Mutations in an antibody Fv against a Gemmatimonadaceae four helix bundle protein

The starting design is an antibody Fv that lies across the helices of a four helix bundle protein from a Gemmatimonadaceae bacterium, engaging it with both chains. All structures and effects on binding described here are computed, and none has been tested experimentally.

Target sequence: MQDHRQLRVWKHAHDLAIRVRRATGNFPATGYGSLQSQAVRAAESIVFNIAEGCGAESPREFARYLDISIKSSFELEAECELAKDYGVLADDAWEDLDASIISTRRMLFALRKKVLLSPHARRVARREAAPS

Starting design: VH: DVQLQESGPSLVKPSQTLSLTCSVTGDSVTNSSWSWIRKFPGNRLEYMGYVFVSGSTYYNPSLKSRISITRDTSKNQYYLDLNSVTTEDTATYYCANWRGTYWGQGTLVTVSA VL: DIVLTQSPATLSVTPGNSVSLSCRASQSVVDLLHWYQQKSHESPRLLIKYASTLVSGIPSRFSGSGSGTDFTLSINSVETEDFGMYFCQQDINDPVTFGGGTKLEIK

The predicted pose of the binder on its target:
Amino acid sequence: MQDHRQLRVWKHAHDLAIRVRRATGNFPATGYGSLQSQAVRAAESIVFNIAEGCGAESPREFARYLDISIKSSFELEAECELAKDYGVLADDAWEDLDASIISTRRMLFALRKKVLLSPHARRVARREAAPS
Amino acid sequence: DVQLQESGPSLVKPSQTLSLTCSVTGDSVTNSSWSWIRKFPGNRLEYMGYVFVSGSTYYNPSLKSRISITRDTSKNQYYLDLNSVTTEDTATYYCANWRGTYWGQGTLVTVSA
Amino acid sequence: DIVLTQSPATLSVTPGNSVSLSCRASQSVVDLLHWYQQKSHESPRLLIKYASTLVSGIPSRFSGSGSGTDFTLSINSVETEDFGMYFCQQDINDPVTFGGGTKLEIK
């Protein structure tokens, strides 16, 4: 098990979630609550699934949590782009958020790859491939 | 359109605290993550640390808790404090955003008796 | 700490010729490897992010390749403005680290 606070990707995902909450908090008071809520939930999902993955018993379970974080990063990017296209997220704010989302996603892919290539992951894969 | 500018003393005595300021224009200091990087004589670069939007910090372990990075939202500035300096801390100090797309001009700080 | 080793330390080239600069990581950084240029008396400038993505506003004569531990920065038809220092940087793990640099100088 790992302490998620030691992971660079968790620190950056946590930072991203705060940025999303601040940016969507600037949306007009009515008409955008669903988009705001979906964006906030997607950003928080990235954070929570990294942390839950750190408690996983196996590398493959850890990788499954990281997959959820990766999927949430794609949803978040789509929601932020839609907010930009609706005109409720300024272009420079969208560019900064998009850069953060992309950076976080690349770190998630890199961590997932490392987790699946570890010696423990190889032992688990061999056990699962053995005849039952 | 983000601009960064370092300021502070160019000469610091050994054992003193090196204090630098980064002035940020074109963005709020609380809307992004900001870093300090230094370049030693001989062209070696060292990433010193960064401050997140939340105010949480990361510091390079090589600096052994001698480092502090803080912000002042009213002045739109962030700061470097490096305690107990030695001549080995002589370097050009840069402020930059976390992506490395905006850098200050750099300020040379010499640590000498 | 992830050590980035750049080679050669110095590269002399006649303008108009092409060059390749090497960066090798002590362990896999996947594609979280970035390239900076620093000219005399200037701040570093980001050229390439994520091993191969050209930063907006950087001339297309610059390109990057590689993944894992071995990375290359290529400059097609070097111009006089390209002389200076080139650094690679990884940010897969804290602490973020830089390579020792390659000096590109006129032959």
């Amino acid at each position: 098990m790992q302490d998620h606070r030691q992971l660079r990707v968790w620190k950056h995902a946590h930072d991203l979630a705060i940025r999303v909450r601040r940016a969507t908090g600037n949306f007009p008071a009515t008409g955008y609550g669903s988009l705001q809520s979906q964006a906030v939930r997607a950003a928080e999902s990235i954070v929570f699934n990294i942390a839950e993955g750190c408690g996983a018993e196996s590398p493959r379970e850890f990788a499954r949590y990281l997959d959820i974080s990766i999927k949430s990063s794609f949803e978040l990017e789509a929601e932020c782009e839609l907010a930009k296209d609706y005109g409720v997220l300024a272009d420079d704010a969208w560019e900064d958020l998009d850069a953060s989302i992309i950076s976080t996603r690349r770190m998630l892919f890199a961590l997932r790859k490392k987790v699946l290539l570890s010696p423990h992951a190889r032992r688990v894969a061999r056990r699962e491939a053995a005849p039952s | 359109d983000v601009q960064l500018q370092e300021s502070g003393p160019s000469l610091v005595k050994p054992s003193q605290t090196l204090s630098l300021t980064c002035s940020v224009t074109g963005d709020s200091v609380t809307n992004s993550s900001w870093s300090w990087i230094r370049k030693f004589p001989g062209n070696r670069l060292e990433y010193m640390g960064y401050v997140f939007v939340s105010g949480s910090t990361y510091y390079n372990p090589s600096l052994k808790s001698r480092i502090s990075i803080t912000r002042d939202t009213s002045k739109n500035q962030y700061y470097l404090d490096l305690n107990s300096v030695t001549t080995e801390d002589t370097a050009t100090y840069y402020c930059a955003n976390w992506r490395g797309t905006y850098w200050g001009q750099g300020t040379l700080v010499t640590v000498s008796a | 700490d992830i050590v980035l080793t750049q080679s050669p330390a110095t590269l002399s080239v006649t303008p108009g010729n092409s060059v390749s600069l090497s960066c090798r990581a002590s362990q896999s950084v996947v594609d979280l490897l970035h390239w900076y240029q620093q000219k005399s008396h200037e701040s570093p400038r980001l050229l390439i992010k994520y091993a191969s993505t050209l930063v907006s506003g950087i001339p297309s004569r610059f390109s990057g390749s590689g993944s894992g531990t071995d990375f290359t920065l290529s400059i097609n038809s070097v111009e006089t403005e390209d002389f200076g220092m080139y650094f690679c940087q990884q940010d897969i793990n804290d602490p973020v680290t830089f390579g020792g640099g390659t000096k590109l100088e006129i032959k």

Numbering is sequential along each chain and follows no antibody scheme. The heavy-chain loops cover target K11, H12, D15, R19 and R22 and reach across to D96 and S100. The light-chain loops rest against target M107 and A110 and form salt bridges with target R8, K11 and R106. Each trial is compared with the best design so far, called the parent sequence.

Trial 1 combines heavy-chain N31D+S32K+R99Y with light-chain T53E, and predicted binding is improved. In the parent sequence, heavy-chain R99 pairs with target D96 but lies near the like-charged target R19. Its tyrosine replacement packs against and hydrogen-bonds to target S100, while heavy-chain K32 takes over the salt bridge. Light-chain E53 adds a bridge to target R106, and heavy-chain D31 makes only glancing contact. Better charge matching may explain the gain, although no single mutation can be credited. All four are carried forward.

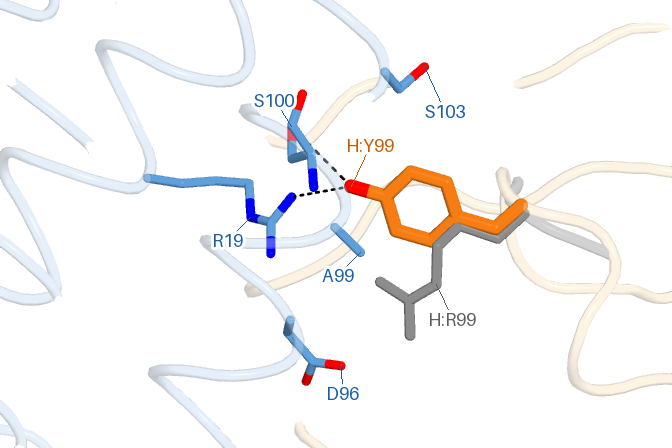
Heavy-chain R99Y is shown with the old side chain in gray, the new one in orange, and target residues including R19, D96 and S100 in blue. Each close-up shows one of several predicted models, with close polar atoms joined by dashes; the discussion ignores those that don't recur across predictions.

In trial 2, light-chain D91E improves predicted binding. This CDR-L3 residue keeps its backbone hydrogen bond to target R8 but loses the salt bridge to it, while the backbone of light-chain S28 gains a hydrogen bond to target K114. The local contacts do not readily explain the gain. The mutation joins the parent sequence.

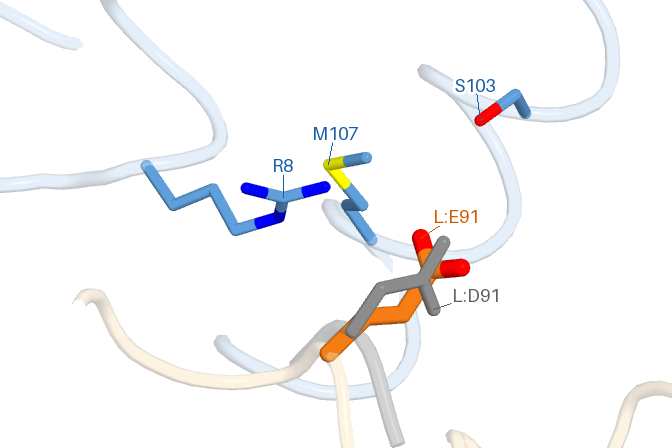
Light-chain D91E is shown with target R8, S103 and M107.

Trial 3 makes light-chain I92K, and predicted binding is greatly reduced. The isoleucine only grazes target R8, A110 and K114, and the variant cannot be placed reliably on the target. Repulsion between the new lysine and these basic neighbors is a plausible cause. The isoleucine stays.

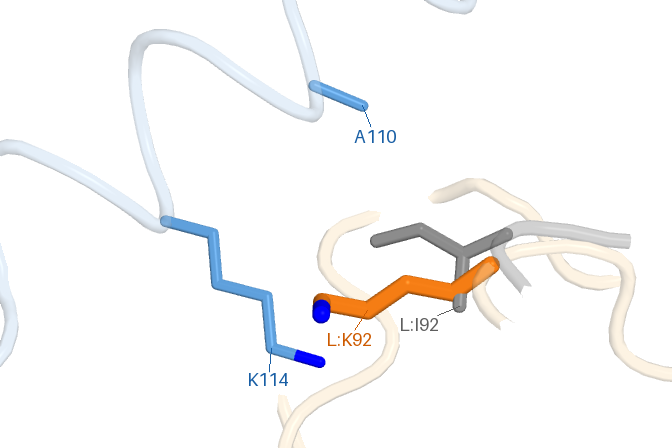
Light-chain I92K is overlaid on the parent pose beside target A110 and K114.

With light-chain D94L in trial 4, predicted binding is sharply reduced. The aspartate rests against target R8 and forms salt bridges with both R8 and K11. Leucine has a similar branched shape but no charge, so loss of these pairings is the likely cost, though the variant gives no dependable pose to inspect. The parent sequence is retained.

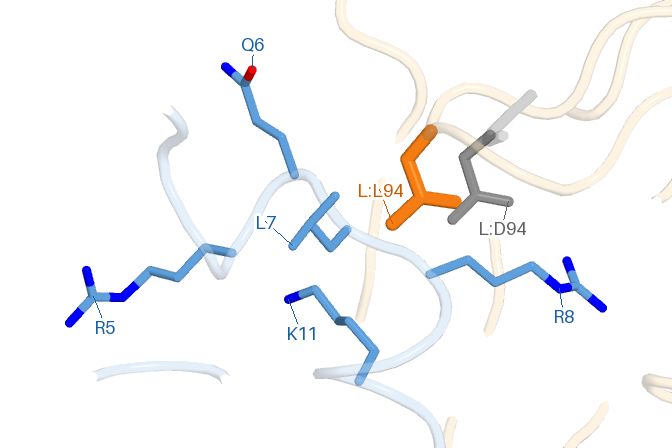
Light-chain D94L appears with target residues including R5, R8 and K11.

Trial 5 joins heavy-chain F52W+Y99T to light-chain V30S+L32R, and predicted binding is greatly reduced. The Fv adopts a different pose. Heavy-chain position 52 leaves target K11 and D15 for N26 and V88, and heavy-chain position 99 leaves target H12, S100 and S103 for D92. The light-chain pair moves from around target A110 to D15, I18, R19 and R22. So broad a rearrangement cannot be assigned to one mutation, and none is kept.

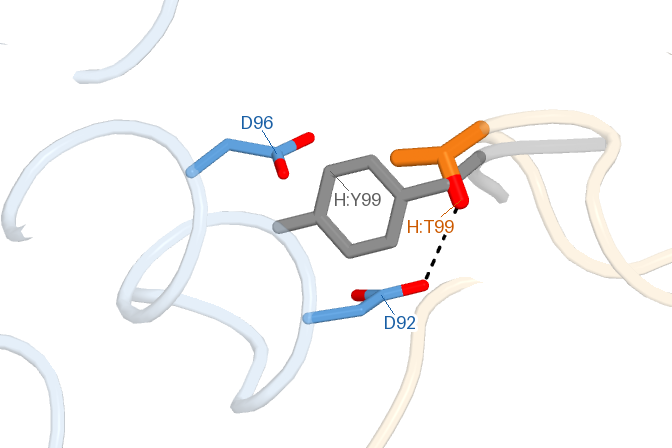
Heavy-chain Y99T is shown near target D92 and D96, with the parent Fv overlaid on the variant's pose.

Light-chain L32M, in trial 6, reduces predicted binding. Methionine touches the same target residues as leucine, R106, M107 and A110, and heavy-chain S54 gains contact with target I18, so the contacts do not account for the loss. The more flexible methionine may simply fit less snugly. Leucine is retained.

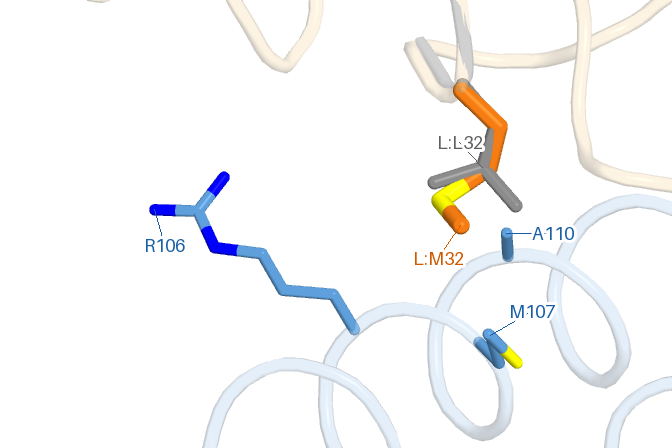
Light-chain L32M is drawn against target R106, M107 and A110.

Trial 7 introduces light-chain E91V and leaves predicted binding essentially unchanged. The hydrogen bond to target R8 comes from the backbone and survives the substitution, which suggests that a negative charge is dispensable here. The parent sequence keeps glutamate.

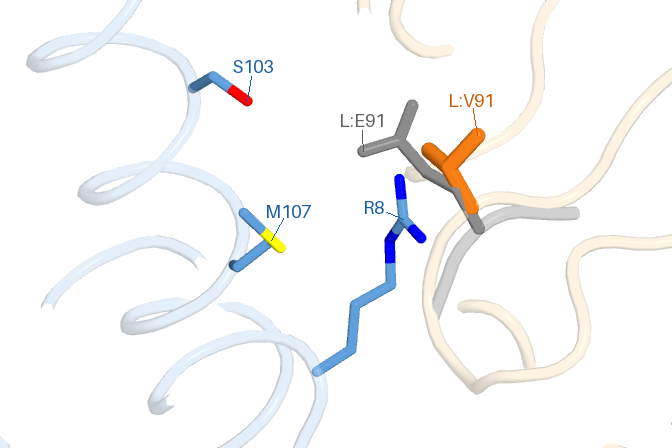
Light-chain E91V appears beside target R8, S103 and M107.

In trial 8, heavy-chain Y99R with light-chain V30L+I92L+N93E reduces predicted binding. The restored arginine bridges to target D96 but gives up the tyrosine's contacts with target H12, S100 and S103. Light-chain E93 gains a salt bridge to target K114, while light-chain Q27 and S28 lose their hydrogen bonds to it. The two leucines make much the same contacts as their predecessors. The new bridges apparently do not repay the losses, and the set is dropped.

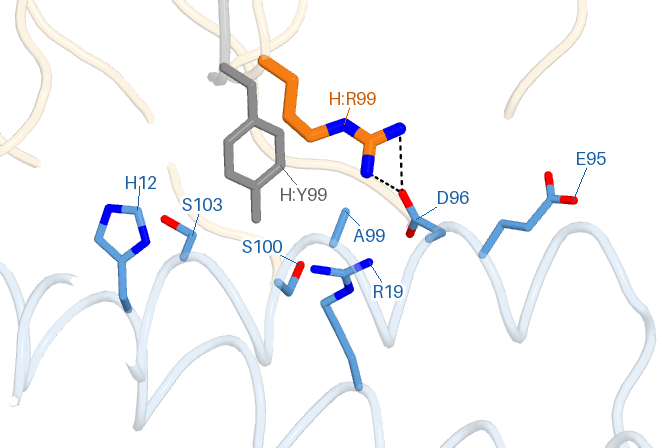
Heavy-chain Y99R is shown among target residues including H12, R19, D96 and S100.

Trial 9 makes heavy-chain F52Q, and predicted binding is improved. Phenylalanine in this CDR-H2 position merely leans on target K11 and D15. Glutamine still packs against target K11 and adds hydrogen bonds to its backbone and to D15, so an amide seems to suit this polar patch better than a ring. Nearby, heavy-chain V53 gains contact with target I18. The mutation is carried forward.

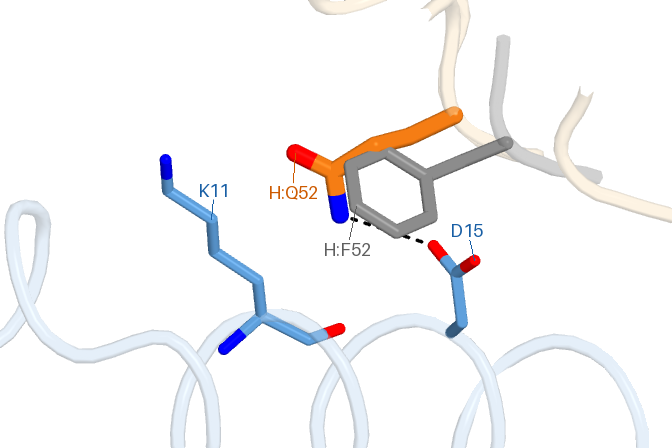
Heavy-chain F52Q is drawn with target K11 and D15.

With heavy-chain Y50W in trial 10, predicted binding is reduced. Tryptophan preserves the tyrosine's packing against target K11 but not its hydrogen bond. Heavy-chain Q52 also loses its packing against target K11 and its bond to D15, suggesting that the larger ring disturbs its neighbor. Tyrosine remains in place.

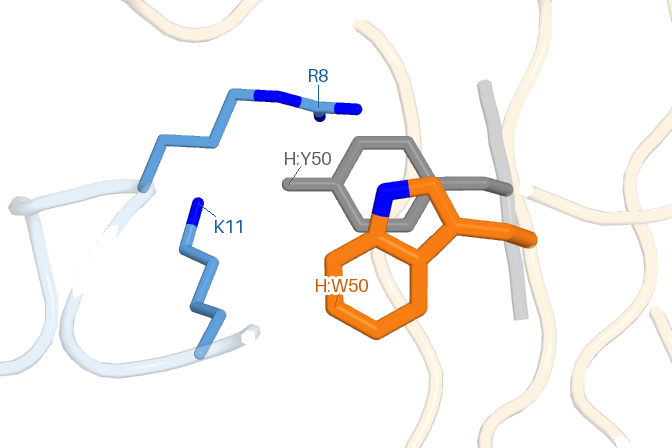
Heavy-chain Y50W is shown beside target R8 and K11.

Trial 11 combines heavy-chain S54Y+W98N with light-chain V30D+E91W, and predicted binding is greatly reduced. Several contacts are added: heavy-chain Y54 packs against target I18, light-chain D30 pairs with target K113, and light-chain W91 spreads over target R8, H12 and S103. Heavy-chain N98, however, makes no lasting contact where tryptophan covered target K11, H12 and D15. That loss may dominate, but it is not tested alone. The parent sequence stands.

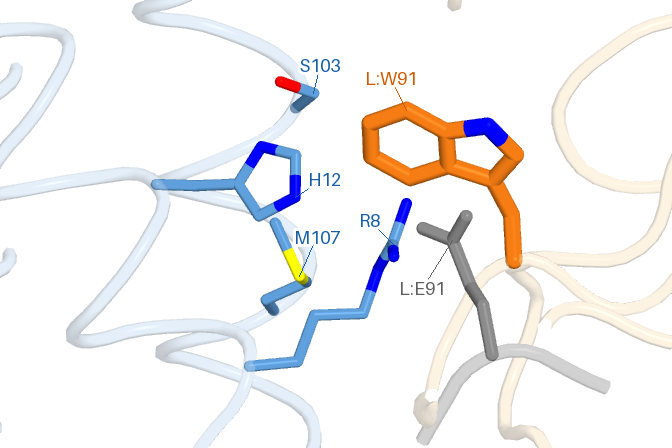
Light-chain E91W appears with target R8, H12, S103 and M107.

In trial 12, light-chain L32T reduces predicted binding. Leucine packs against target M107 and A110, whereas threonine only brushes A110, probably because it is too short to fill the space. Hydrogen bonds from light-chain Q27 to target K114 and from light-chain Y50 to target S103 also disappear. The mutation is not kept.

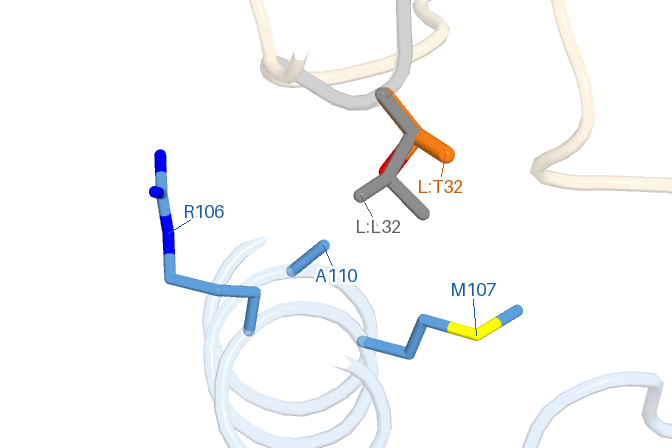
Light-chain L32T is drawn with target R106, M107 and A110.

Trial 13 introduces light-chain L32G+Y50L+E53G+D94E, and predicted binding is sharply reduced. In the parent sequence these positions supply packing against target R106, M107 and A110, a hydrogen bond to S103, and salt bridges to R106, R8 and K11. The variant has no reliable pose. Removing several contacting side chains at once may be responsible, and the effect of the charge-preserving D94E cannot be separated. All four are discarded.

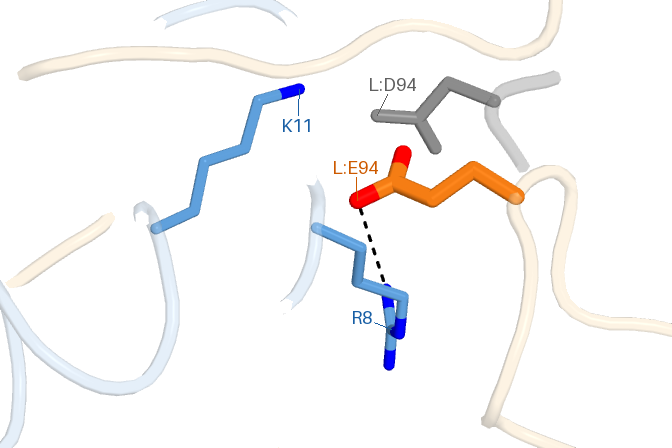
Light-chain D94E is shown next to target R8 and K11.

With light-chain V30R in trial 14, predicted binding is greatly reduced. Valine sits against target A110 and K113, and the arginine variant yields no trustworthy placement. A long, positive side chain is probably unwelcome so close to target K113 and K114. Valine is retained.

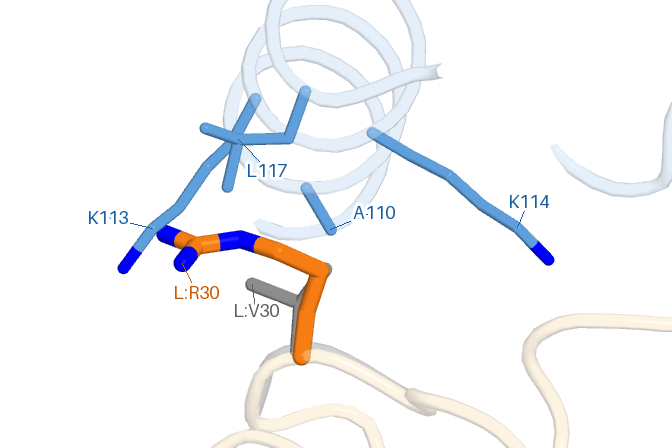
Light-chain V30R is overlaid on the parent pose near target A110, K113, K114 and L117.

The best design overall comes from trial 9 and carries heavy-chain N31D+S32K+F52Q+R99Y and light-chain T53E+D91E. Its predicted binding is greatly improved over the start, and its interface is modeled with confidence.

Final design: VH: DVQLQESGPSLVKPSQTLSLTCSVTGDSVTDKSWSWIRKFPGNRLEYMGYVQVSGSTYYNPSLKSRISITRDTSKNQYYLDLNSVTTEDTATYYCANWYGTYWGQGTLVTVSA VL: DIVLTQSPATLSVTPGNSVSLSCRASQSVVDLLHWYQQKSHESPRLLIKYASELVSGIPSRFSGSGSGTDFTLSINSVETEDFGMYFCQQEINDPVTFGGGTKLEIK

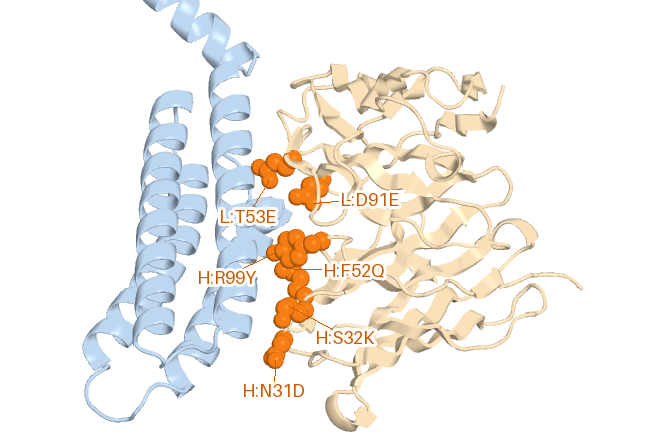
The whole final complex is shown with the target in pale blue, the Fv in pale orange, and side chains that differ from the start as orange spheres.

The predictions favor a binder that meets this largely basic surface with well-placed acids: light-chain D94 at target R8 and K11, light-chain D31 and E53 at target R106, and heavy-chain D31 at target R22. The acidic target D96 is matched by heavy-chain K32. Around target K11, H12 and D15, they favor hydrogen-bonding side chains at heavy-chain Y50 and Q52, beside the aromatic heavy-chain W98 and Y99, although support for those two aromatics comes only from combined mutations. Target M107 and A110 are served by modest aliphatic residues, light-chain L32 and V30, while light-chain position 91 accepts glutamate or valine. The predictions argue against positive charge at light-chain positions 30 and 92, removal of the acid at light-chain 94, methionine or threonine at light-chain 32, and tryptophan at heavy-chain 50.